Researcher: The target is the Bacillota tRNA threonylcarbamoyladenosine biosynthesis protein TsaE: MGRELGQRLIGGMVIILRGDLGAGKTSFAQGVAEGLGVSLPVTSPTFALIQLYEGRHLNLVHCDFYRLKSPQEALDIGFLEYQTARNVVLVEWGDAFRELMPGDVLTLDMIYTEAGRKIHLEQVASKYQAIIDEWVQACQSSVSTPRPR

The starting minibinder is: DVERIKELIEASLKRLKKRLKREGKVKSARIRIRFRSKDGSGSASADLRIPARYLSDDAIVQARIEVYIDEVERILSQNPDVDPEVDAELVER

This is the structural model for those sequences.
């Protein structure tokens, strides 16, 4: 799933990975890195670090906000500087810090079930809809979009 | 060597702290380690930022260096064919 998404991402996209420990967020990030052409293994960063990996055409910026206590701490580590057209930004545990994210941020809710890993998207900006549709087709339904209440 | 990297970081931060008093618009110190594969096929970097207001608090600085060094060690152990390069600077943003 992550590799297929990484192959389709465009610069400037910011993605929040949400889900409990063990939901596969780091494994998904490794797949995204592979899709972007990153040759070095991706690891889960600490709260004080932002990791940048050079891909084929875009960089992967990987952050983990789990231990951050306020939006000011994310500003202090320079998070906003990484939101550029050359980067795709992947943020684990970023949901509490949405005020620092662009309005078109993608939120991926990662759920581990008996049948396997499942990803649900909360909201997809119209400019990313074609990318998401192609990704869903490539993954053959392991990914879901927002459902009606 | 992780211990040598830690010593370089500590020395670099000492130099940056002395410069901080001369540069009134500084927001943070940034430590960057770039990991370049020996065959030239790839690179990555990991950044540590310490806000200027914390640079005089040795306990905070040391704690953040220790977390950062643990991560650097993990990256190096998983990537034996990379060369680390340390860079440190004061950042106005």
């Amino acid at each position: 799933m992550g590799r297929e998404l990484g192959q389709r991402l465009i610069g400037g996209m910011v993605i929040i990975l949400r889900g409990d420990l063990g939901a596969g967020k780091t494994s998904f990030a490794q797949g995204v890195a592979e899709g972007l052409g990153v040759s070095l293994p991706v690891t889960s960063p600490t709260f004080a670090l932002i990791q940048l990996y050079e891909g084929r055409h875009l960089n992967l910026v990987h952050c983990d906000f789990y231990r951050l206590k306020s939006p000011q701490e994310a500003l202090d580590i320079g998070f906003l500087e990484y939101q550029t057209a050359r980067n795709v930004v992947l943020v684990e545990w970023g949901d509490a810090f949405r005020e620092l994210m662009p309005g078109d941020v993608l939120t991926l809710d990662m759920i581990y079930t008996e049948a396997g890993r499942k990803i649900h998207l909360e909201q997809v900006a119209s400019k990313y809809q074609a990318i998401i549709d192609e990704w869903v087709q490539a993954c053959q339904s392991s990914v879901s979009t927002p459902r009606p209440r | 060597d992780v211990e040598r990297i830690k010593e370089l970081i500590e020395a670099s931060l000492k130099r940056l702290k002395k410069r901080l008093k001369r540069e009134g618009k500084v927001k943070s110190a940034r430590i960057r380690i770039r990991f370049r594969s020996k065959d030239g096929s790839g690179s990555a970097s990991a950044d540590l930022r310490i806000p200027a207001r914390y640079l005089s608090d040795d306990a905070i600085v040391q704690a953040r260096i220790e977390v950062y060094i643990d991560e650097v060690e993990r990256i190096l152990s998983q990537n034996p064919d990379v060369d680390p390069e340390v860079d440190a600077e004061l950042v106005e943003r």

Modeller: All structures and binding outcomes here are computed predictions, not measurements.

Researcher: Binder Arg34 and Ser43 contact target Glu54, Ala44 rests on target Tyr53, and Arg74 hydrogen-bonds to target Ser44's backbone. If we make Arg34Asn/Ser43Gln/Ala44Pro/Arg74Ala, do we lose affinity?

Modeller: Yes, predicted affinity falls, and no reliable pose emerges. Proline may disrupt strand pairing with the target, though its effect is not isolated.

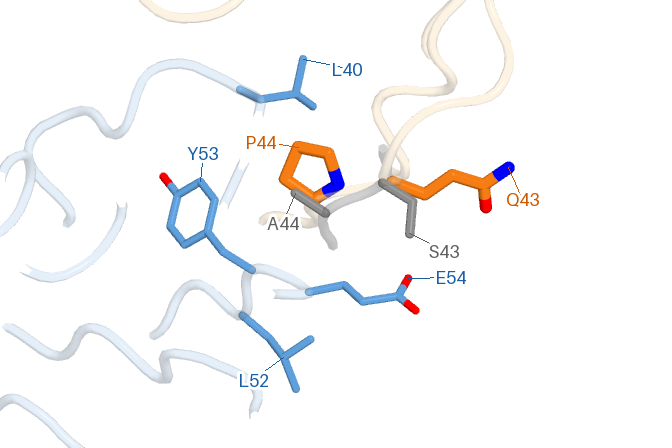
Ala44Pro and Ser43Gln near target Tyr53 and Glu54, with old side chains gray, new ones orange and target residues blue. These views use one predicted model apiece and draw its polar contacts as dashes; the discussion ignores those that don't recur across predictions.

Researcher: Binder Arg49 and Arg53 form salt bridges with target Glu81 and Asp76, respectively. Glu71 hydrogen-bonds to target Thr43 and Gln51, and Gln78 grazes target Pro41. Give a verdict on Arg49His/Arg53Asn/Glu71Asp/Gln78Lys: tighter, looser, or same binding?

Modeller: About the same, as modelled. Those bridges and bonds disappear, but His49 hydrogen-bonds to target Tyr82 and the target Ile77 backbone, perhaps compensating.

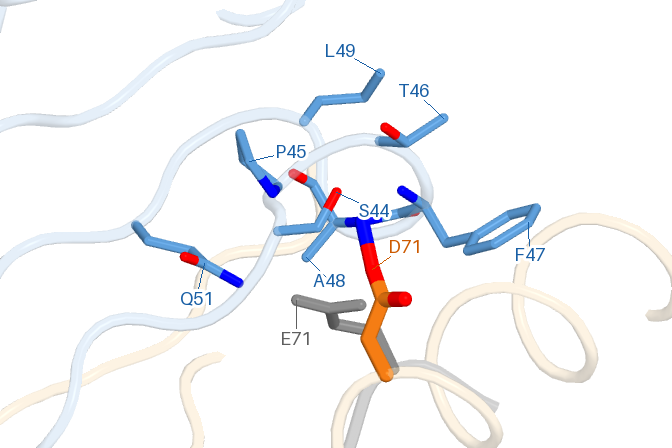
Glu71Asp near target Pro45, Leu49 and Gln51.

Researcher: Ser45, on the binder's second strand, pairs backbones with target Leu52. Should the Ser45Glu variant be considered a downgrade from the running best?

Modeller: Yes, a predicted downgrade, with uncertain docking. Nearby target Glu54 may repel the added negative charge.

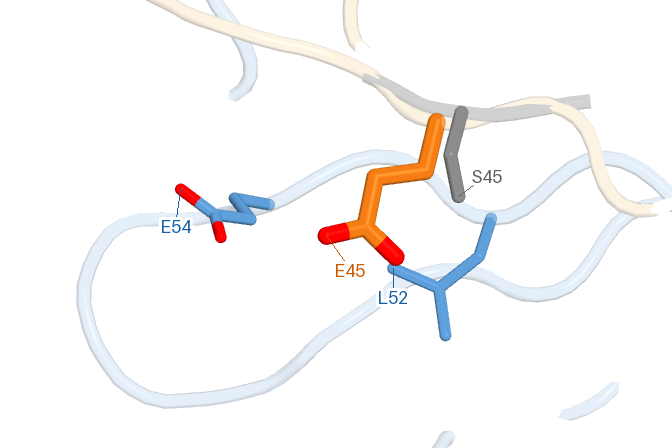
Ser45Glu near target Leu52 and Glu54.

Researcher: Besides its salt bridge, binder Arg49 lies against target Ile77 and Gly78. If we make Arg49Lys, do we lose affinity?

Modeller: Yes, computed affinity falls, and the pose becomes unreliable. Lysine keeps the charge, so shape may matter more: arginine and the tolerated histidine both offer flat, hydrogen-bonding groups.

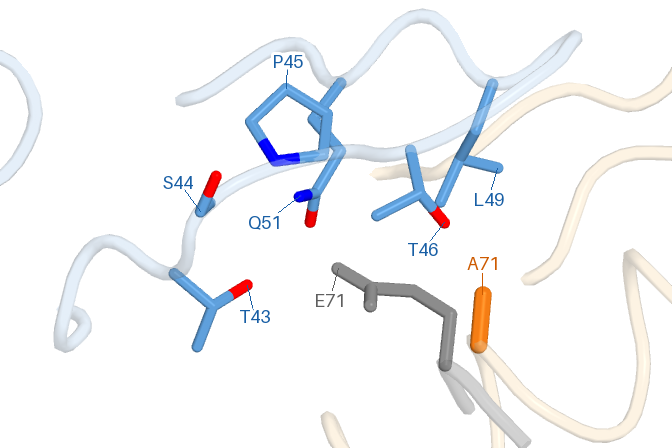
Glu71Ala near target Thr43, Leu49 and Gln51.

Researcher: Binder Phe35 brushes target Leu40.

Modeller: That order needs correcting, since another variant precedes Arg49Lys.

Researcher: That one changes Phe35, Ala44 against target Tyr53, Arg53 bridging to target Asp76, and Glu71 bonding to target Thr43 and Gln51. Is Phe35Arg/Ala44Gly/Arg53Lys/Glu71Ala tighter, looser, or the same?

Modeller: About the same in the prediction. The bridge and those hydrogen bonds go, while binder Gln78 settles against target Thr43. The lost contacts seem dispensable here, in contrast to the cost of Arg49Lys.

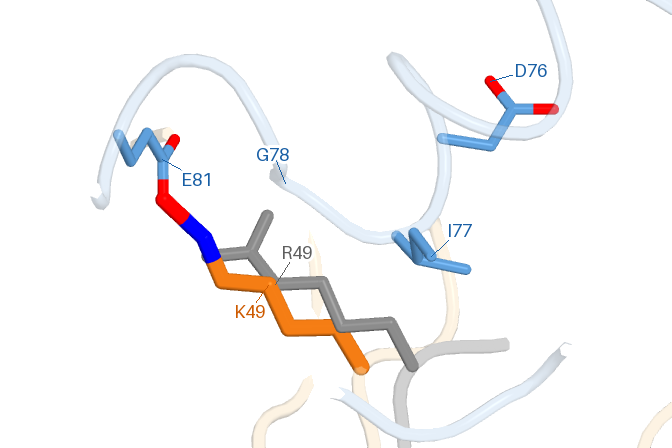
Arg49Lys near target Ile77, Gly78 and Glu81.

Researcher: Phe35, which brushes target Leu40, sits on the binder's first strand. Is Phe35Ile alone a downgrade?

Modeller: No, essentially a lateral move in predicted binding. Ile35 packs against target Leu40 and binder Arg74 gains a hydrogen bond to target Thr46, without evident benefit.

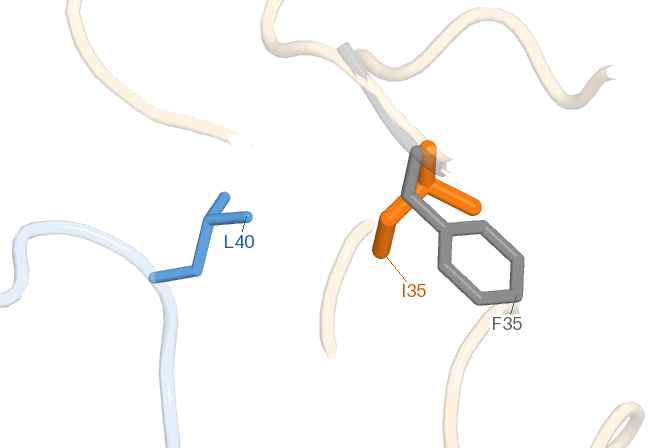
Phe35Ile beside target Leu40.

Researcher: Binder Phe35 and Val82 skim target Leu40, Arg49 bridges to target Glu81, and Tyr68 leans on target Leu49. If we make Phe35Gln/Arg49Met/Tyr68Ile/Val82Trp, do we lose affinity?

Modeller: Yes, predicted affinity falls, with no dependable pose. Losing the flat polar group at binder position 49 could contribute, as could the other substitutions.

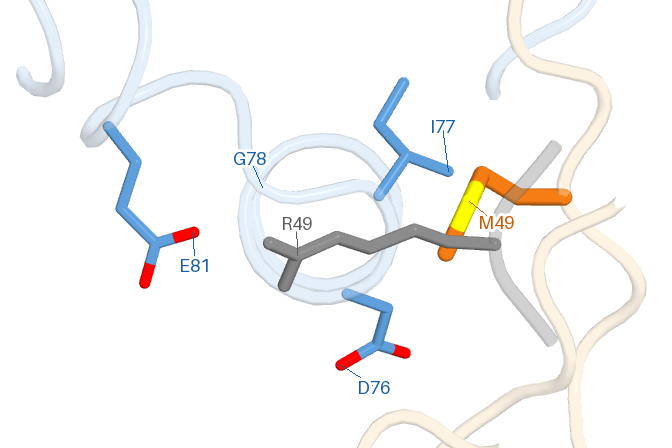
Arg49Met near target Ile77 and Glu81.

Researcher: Val91, on the binder's third strand, just reaches target Glu81. Your verdict on Val91Ile: tighter, looser, or same?

Modeller: About the same, by prediction. Isoleucine also makes only glancing contact, so its extra carbon probably adds little.

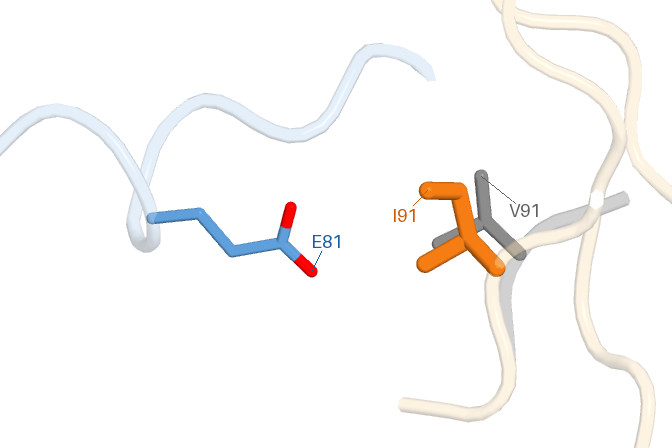
Val91Ile beside target Glu81.

Researcher: Binder Ser41 grazes target Ser39, while Ala44, Pro51 and Glu71 rest on target Tyr53, Asp76 and Leu49, respectively. Is Ser41Phe/Ala44Arg/Pro51Lys/Glu71Ala a downgrade?

Modeller: Yes, a modelled downgrade, without a trustworthy pose. Glu71Ala is tolerated in an earlier combination, so suspicion falls on the larger side chains, which may crowd the interface.

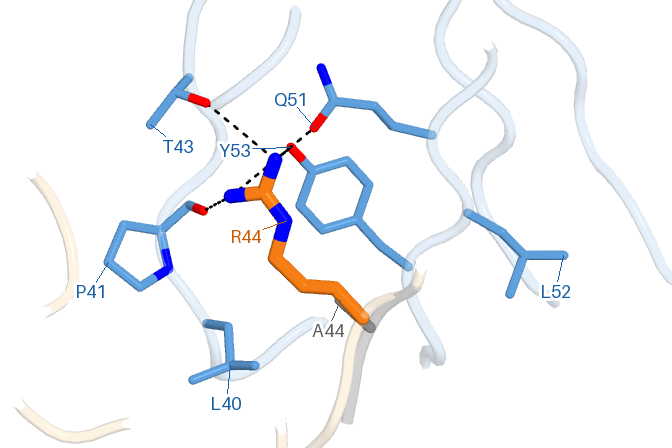
Ala44Arg near target Leu40, Gln51 and Tyr53.

Researcher: Binder Arg34 bridges to target Glu54 and Asn79 lies on target Pro41. Phe35 and Val91 lightly touch target Leu40 and Glu81. If we make Arg34His/Phe35Lys/Asn79Ile/Val91Tyr, do we lose affinity?

Modeller: Yes, affinity is expected to fall. The lost salt bridge is one possible cause, but placement is too uncertain to read new contacts.

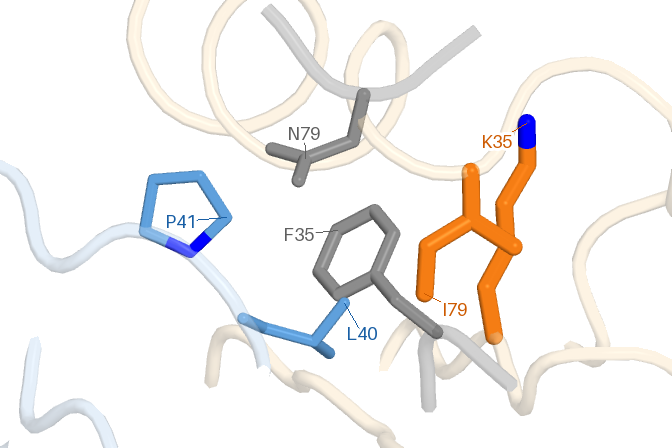
Asn79Ile and Phe35Lys near target Leu40 and Pro41, overlaid on the earlier design's pose.

Researcher: Binder Arg34 and Arg53 pair with target Glu54 and Asp76, while Gly42 and Gln78 skim the target loop around Leu40 and Pro41. Is Arg34Met/Gly42Leu/Arg53Phe/Gln78Ser tighter, looser, or the same?

Modeller: Looser, as predicted, with docking unresolved. Removing both arginines may suit this acidic surface poorly.

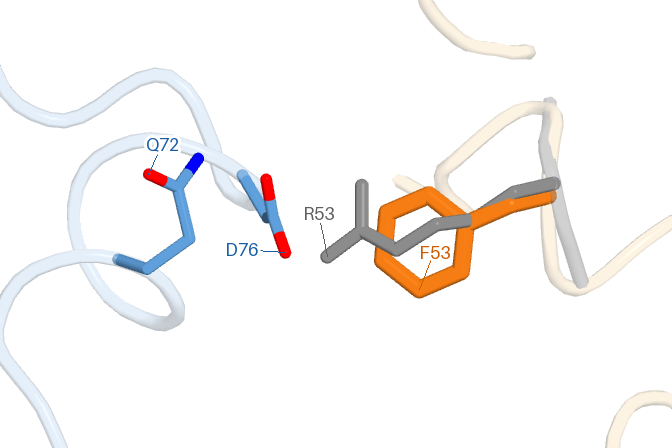
Arg53Phe near target Gln72 and Asp76, overlaid on the earlier design's pose.

Researcher: Binder Ala44 rests on target Tyr53. Should Ala44Met be considered a downgrade from the running best, still the starting design?

Modeller: No, a large predicted upgrade, and it becomes the running best. Met44 reaches target Leu40 and Gln51 as well as Tyr53, and binder Glu71 gains a hydrogen bond to target Thr46's backbone. The flexible, nonpolar side chain probably fills space that alanine leaves empty.

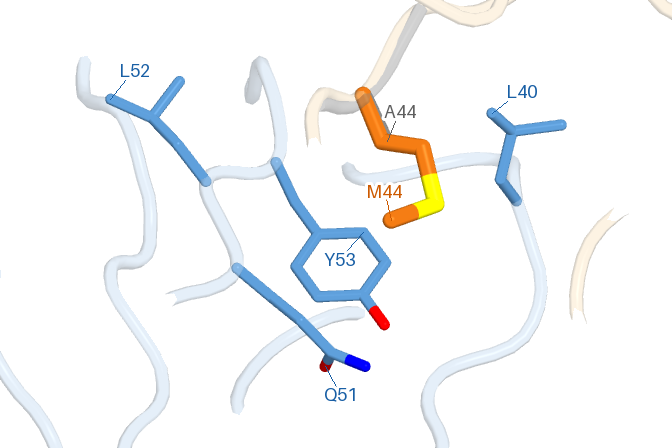
Ala44Met among target Leu40, Gln51 and Tyr53.

Researcher: Binder Leu48, Pro51 and Val67 now lie against target Leu49, Asp76 and Thr46, and Arg74 hydrogen-bonds to target Thr43, Ser44 and Thr46. If we add Leu48Ile/Pro51Arg/Val67Arg/Arg74Gln, do we lose affinity?

Modeller: Yes, predicted affinity falls sharply, leaving no credible pose. Bulky arginines at packing positions may be responsible, though neither is isolated.

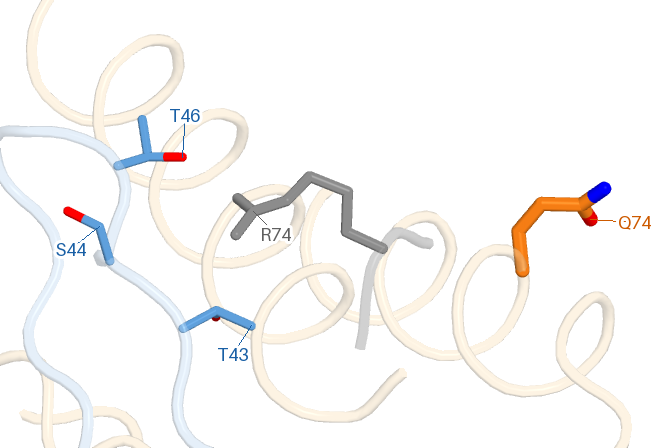
Arg74Gln near target Thr43, Ser44 and Thr46, overlaid on the earlier design's pose.

Researcher: Binder Met44 nestles against target Leu40, Gln51 and Tyr53, and Arg49 against target Ile77. Arg74 bonds to target Thr43, which Gln78 grazes. Your verdict on Met44Phe/Arg49Gly/Arg74Tyr/Gln78Arg?

Modeller: Far looser in the prediction, with placement uncertain. A rigid ring may not fit where methionine does, and glycine strips the side chain from sensitive position 49.

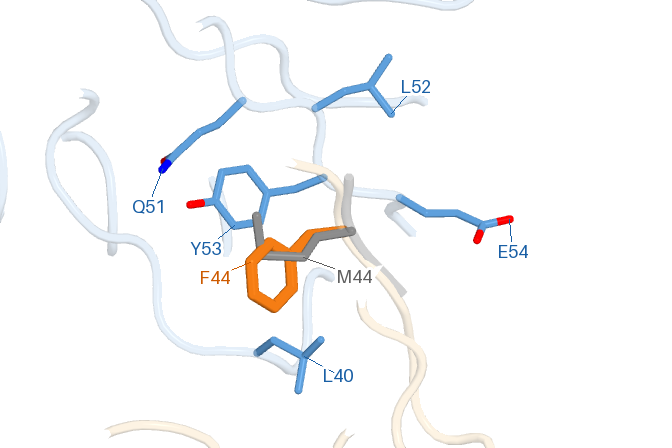
Met44Phe near target Leu40, Gln51 and Tyr53.

Researcher: Binder Glu71 hydrogen-bonds to target Thr46 and Gln51. Gly42 and Val82 brush target Leu40, and Gln78 brushes target Pro41. Is Gly42Leu/Glu71Arg/Gln78Leu/Val82Arg a downgrade?

Modeller: Yes, a large computed downgrade, with no reliable pose. Position 71 tolerates smaller residues in earlier variants, so arginine's bulk or charge may interfere, as might replacing the loop glycine.

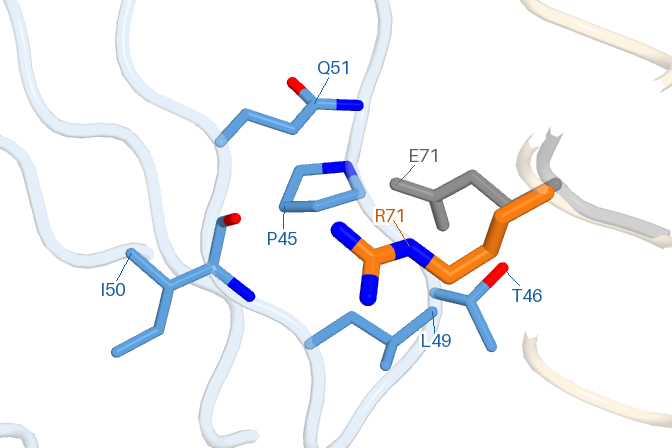
Glu71Arg near target Thr46, Leu49 and Gln51, overlaid on the earlier design's pose.

Researcher: Binder Lys6 has no stable target contact, Ser43 and Ser45 pair backbones with target Glu54 and Leu52, and Val67 meets target Thr46. If we make Lys6Arg/Ser43Ala/Ser45Thr/Val67Gln, do we lose affinity?

Modeller: No, we gain predicted affinity, and this becomes the running best. Both backbone pairings persist, Gln67 packs against target Phe47, Arg74 against target Thr46, and Arg34 bridges to target Glu54. Binder Asp47 loses its backbone bond to target Ile50, and Leu48 its packing on target Leu49. Threonine's preference for strands or glutamine's reach may help, but the credit cannot be divided.

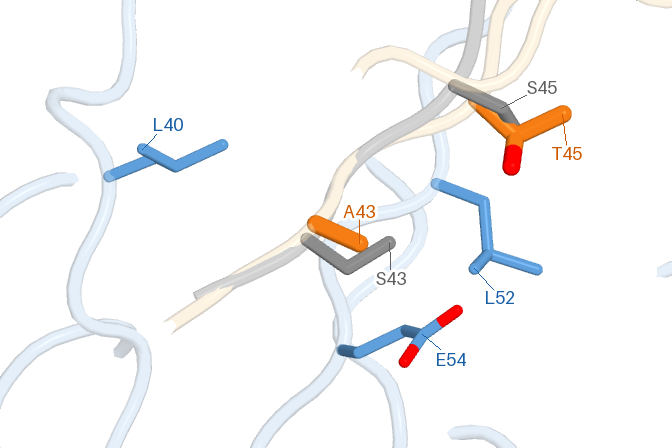
Ser43Ala and Ser45Thr near target Leu40, Leu52 and Glu54.

Researcher: Given that bridge from binder Arg34 to target Glu54, is Arg34His alone tighter, looser, or the same?

Modeller: Looser, as modelled. His34 holds no lasting target contact, probably because it is too short and mostly uncharged.

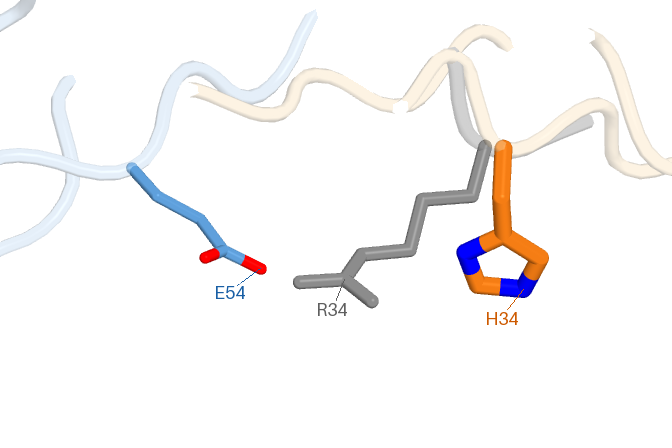
Arg34His beside target Glu54.

Researcher: On the binder's helices, Lys17, Arg64 and Ile65 lack stable target contacts, while Gln78 now hydrogen-bonds to target Thr43. Is Lys17Arg/Arg64Lys/Ile65Val/Gln78Ala a downgrade?

Modeller: No, essentially a lateral move in the prediction, and it is not kept. Ala78 only grazes target Pro41, while binder Glu71 gains packing against target Pro45. The lost hydrogen bond seems minor or compensated.

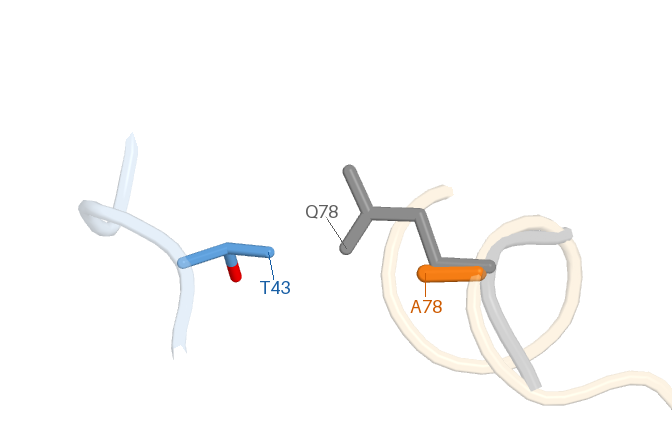
Gln78Ala beside target Thr43.

Researcher: Which design is best overall?

Modeller: The one carrying Lys6Arg/Ser43Ala/Ala44Met/Ser45Thr/Val67Gln, predicted to bind far better than the start, with a confidently modelled interface: DVERIRELIEASLKRLKKRLKREGKVKSARIRIRFRSKDGSGAMTADLRIPARYLSDDAIVQARIEQYIDEVERILSQNPDVDPEVDAELVER

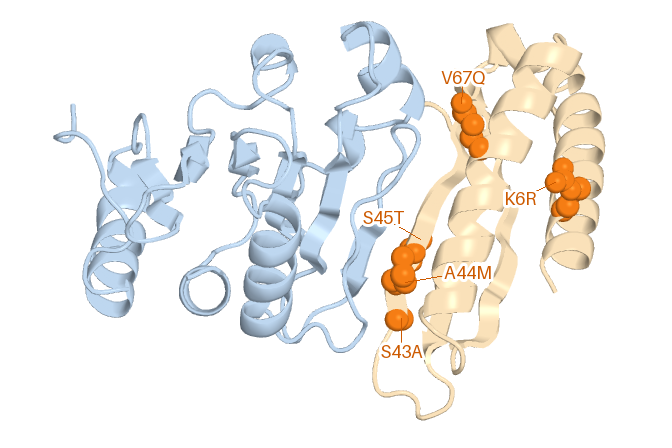
The final complex, with the target pale blue, the binder pale orange and side chains differing from the start as orange spheres.

Researcher: What does this target want from a binder?

Modeller: The predictions favor a binder strand whose positions 43 and 45 pair backbones with target Glu54 and Leu52, using small, uncharged residues. Between them, flexible, nonpolar Met44 gives the clearest gain, against target Leu40, Gln51 and Tyr53. They also favor Arg34 reaching target Glu54, and a flat polar group such as Arg49 at target Ile77 and Glu81. On the binder's second helix, Gln67, Tyr68 and Glu71 cover the target loop from Thr46 to Leu49, although position 71 can be smaller in some combinations.

Avoid glutamate at binder position 45, lysine at 49 and histidine at 34, each of which weakens predicted binding alone. Proline, arginine or phenylalanine at 44, leucine at 42 and long basic residues at 51 are suspect, but only from combined substitutions.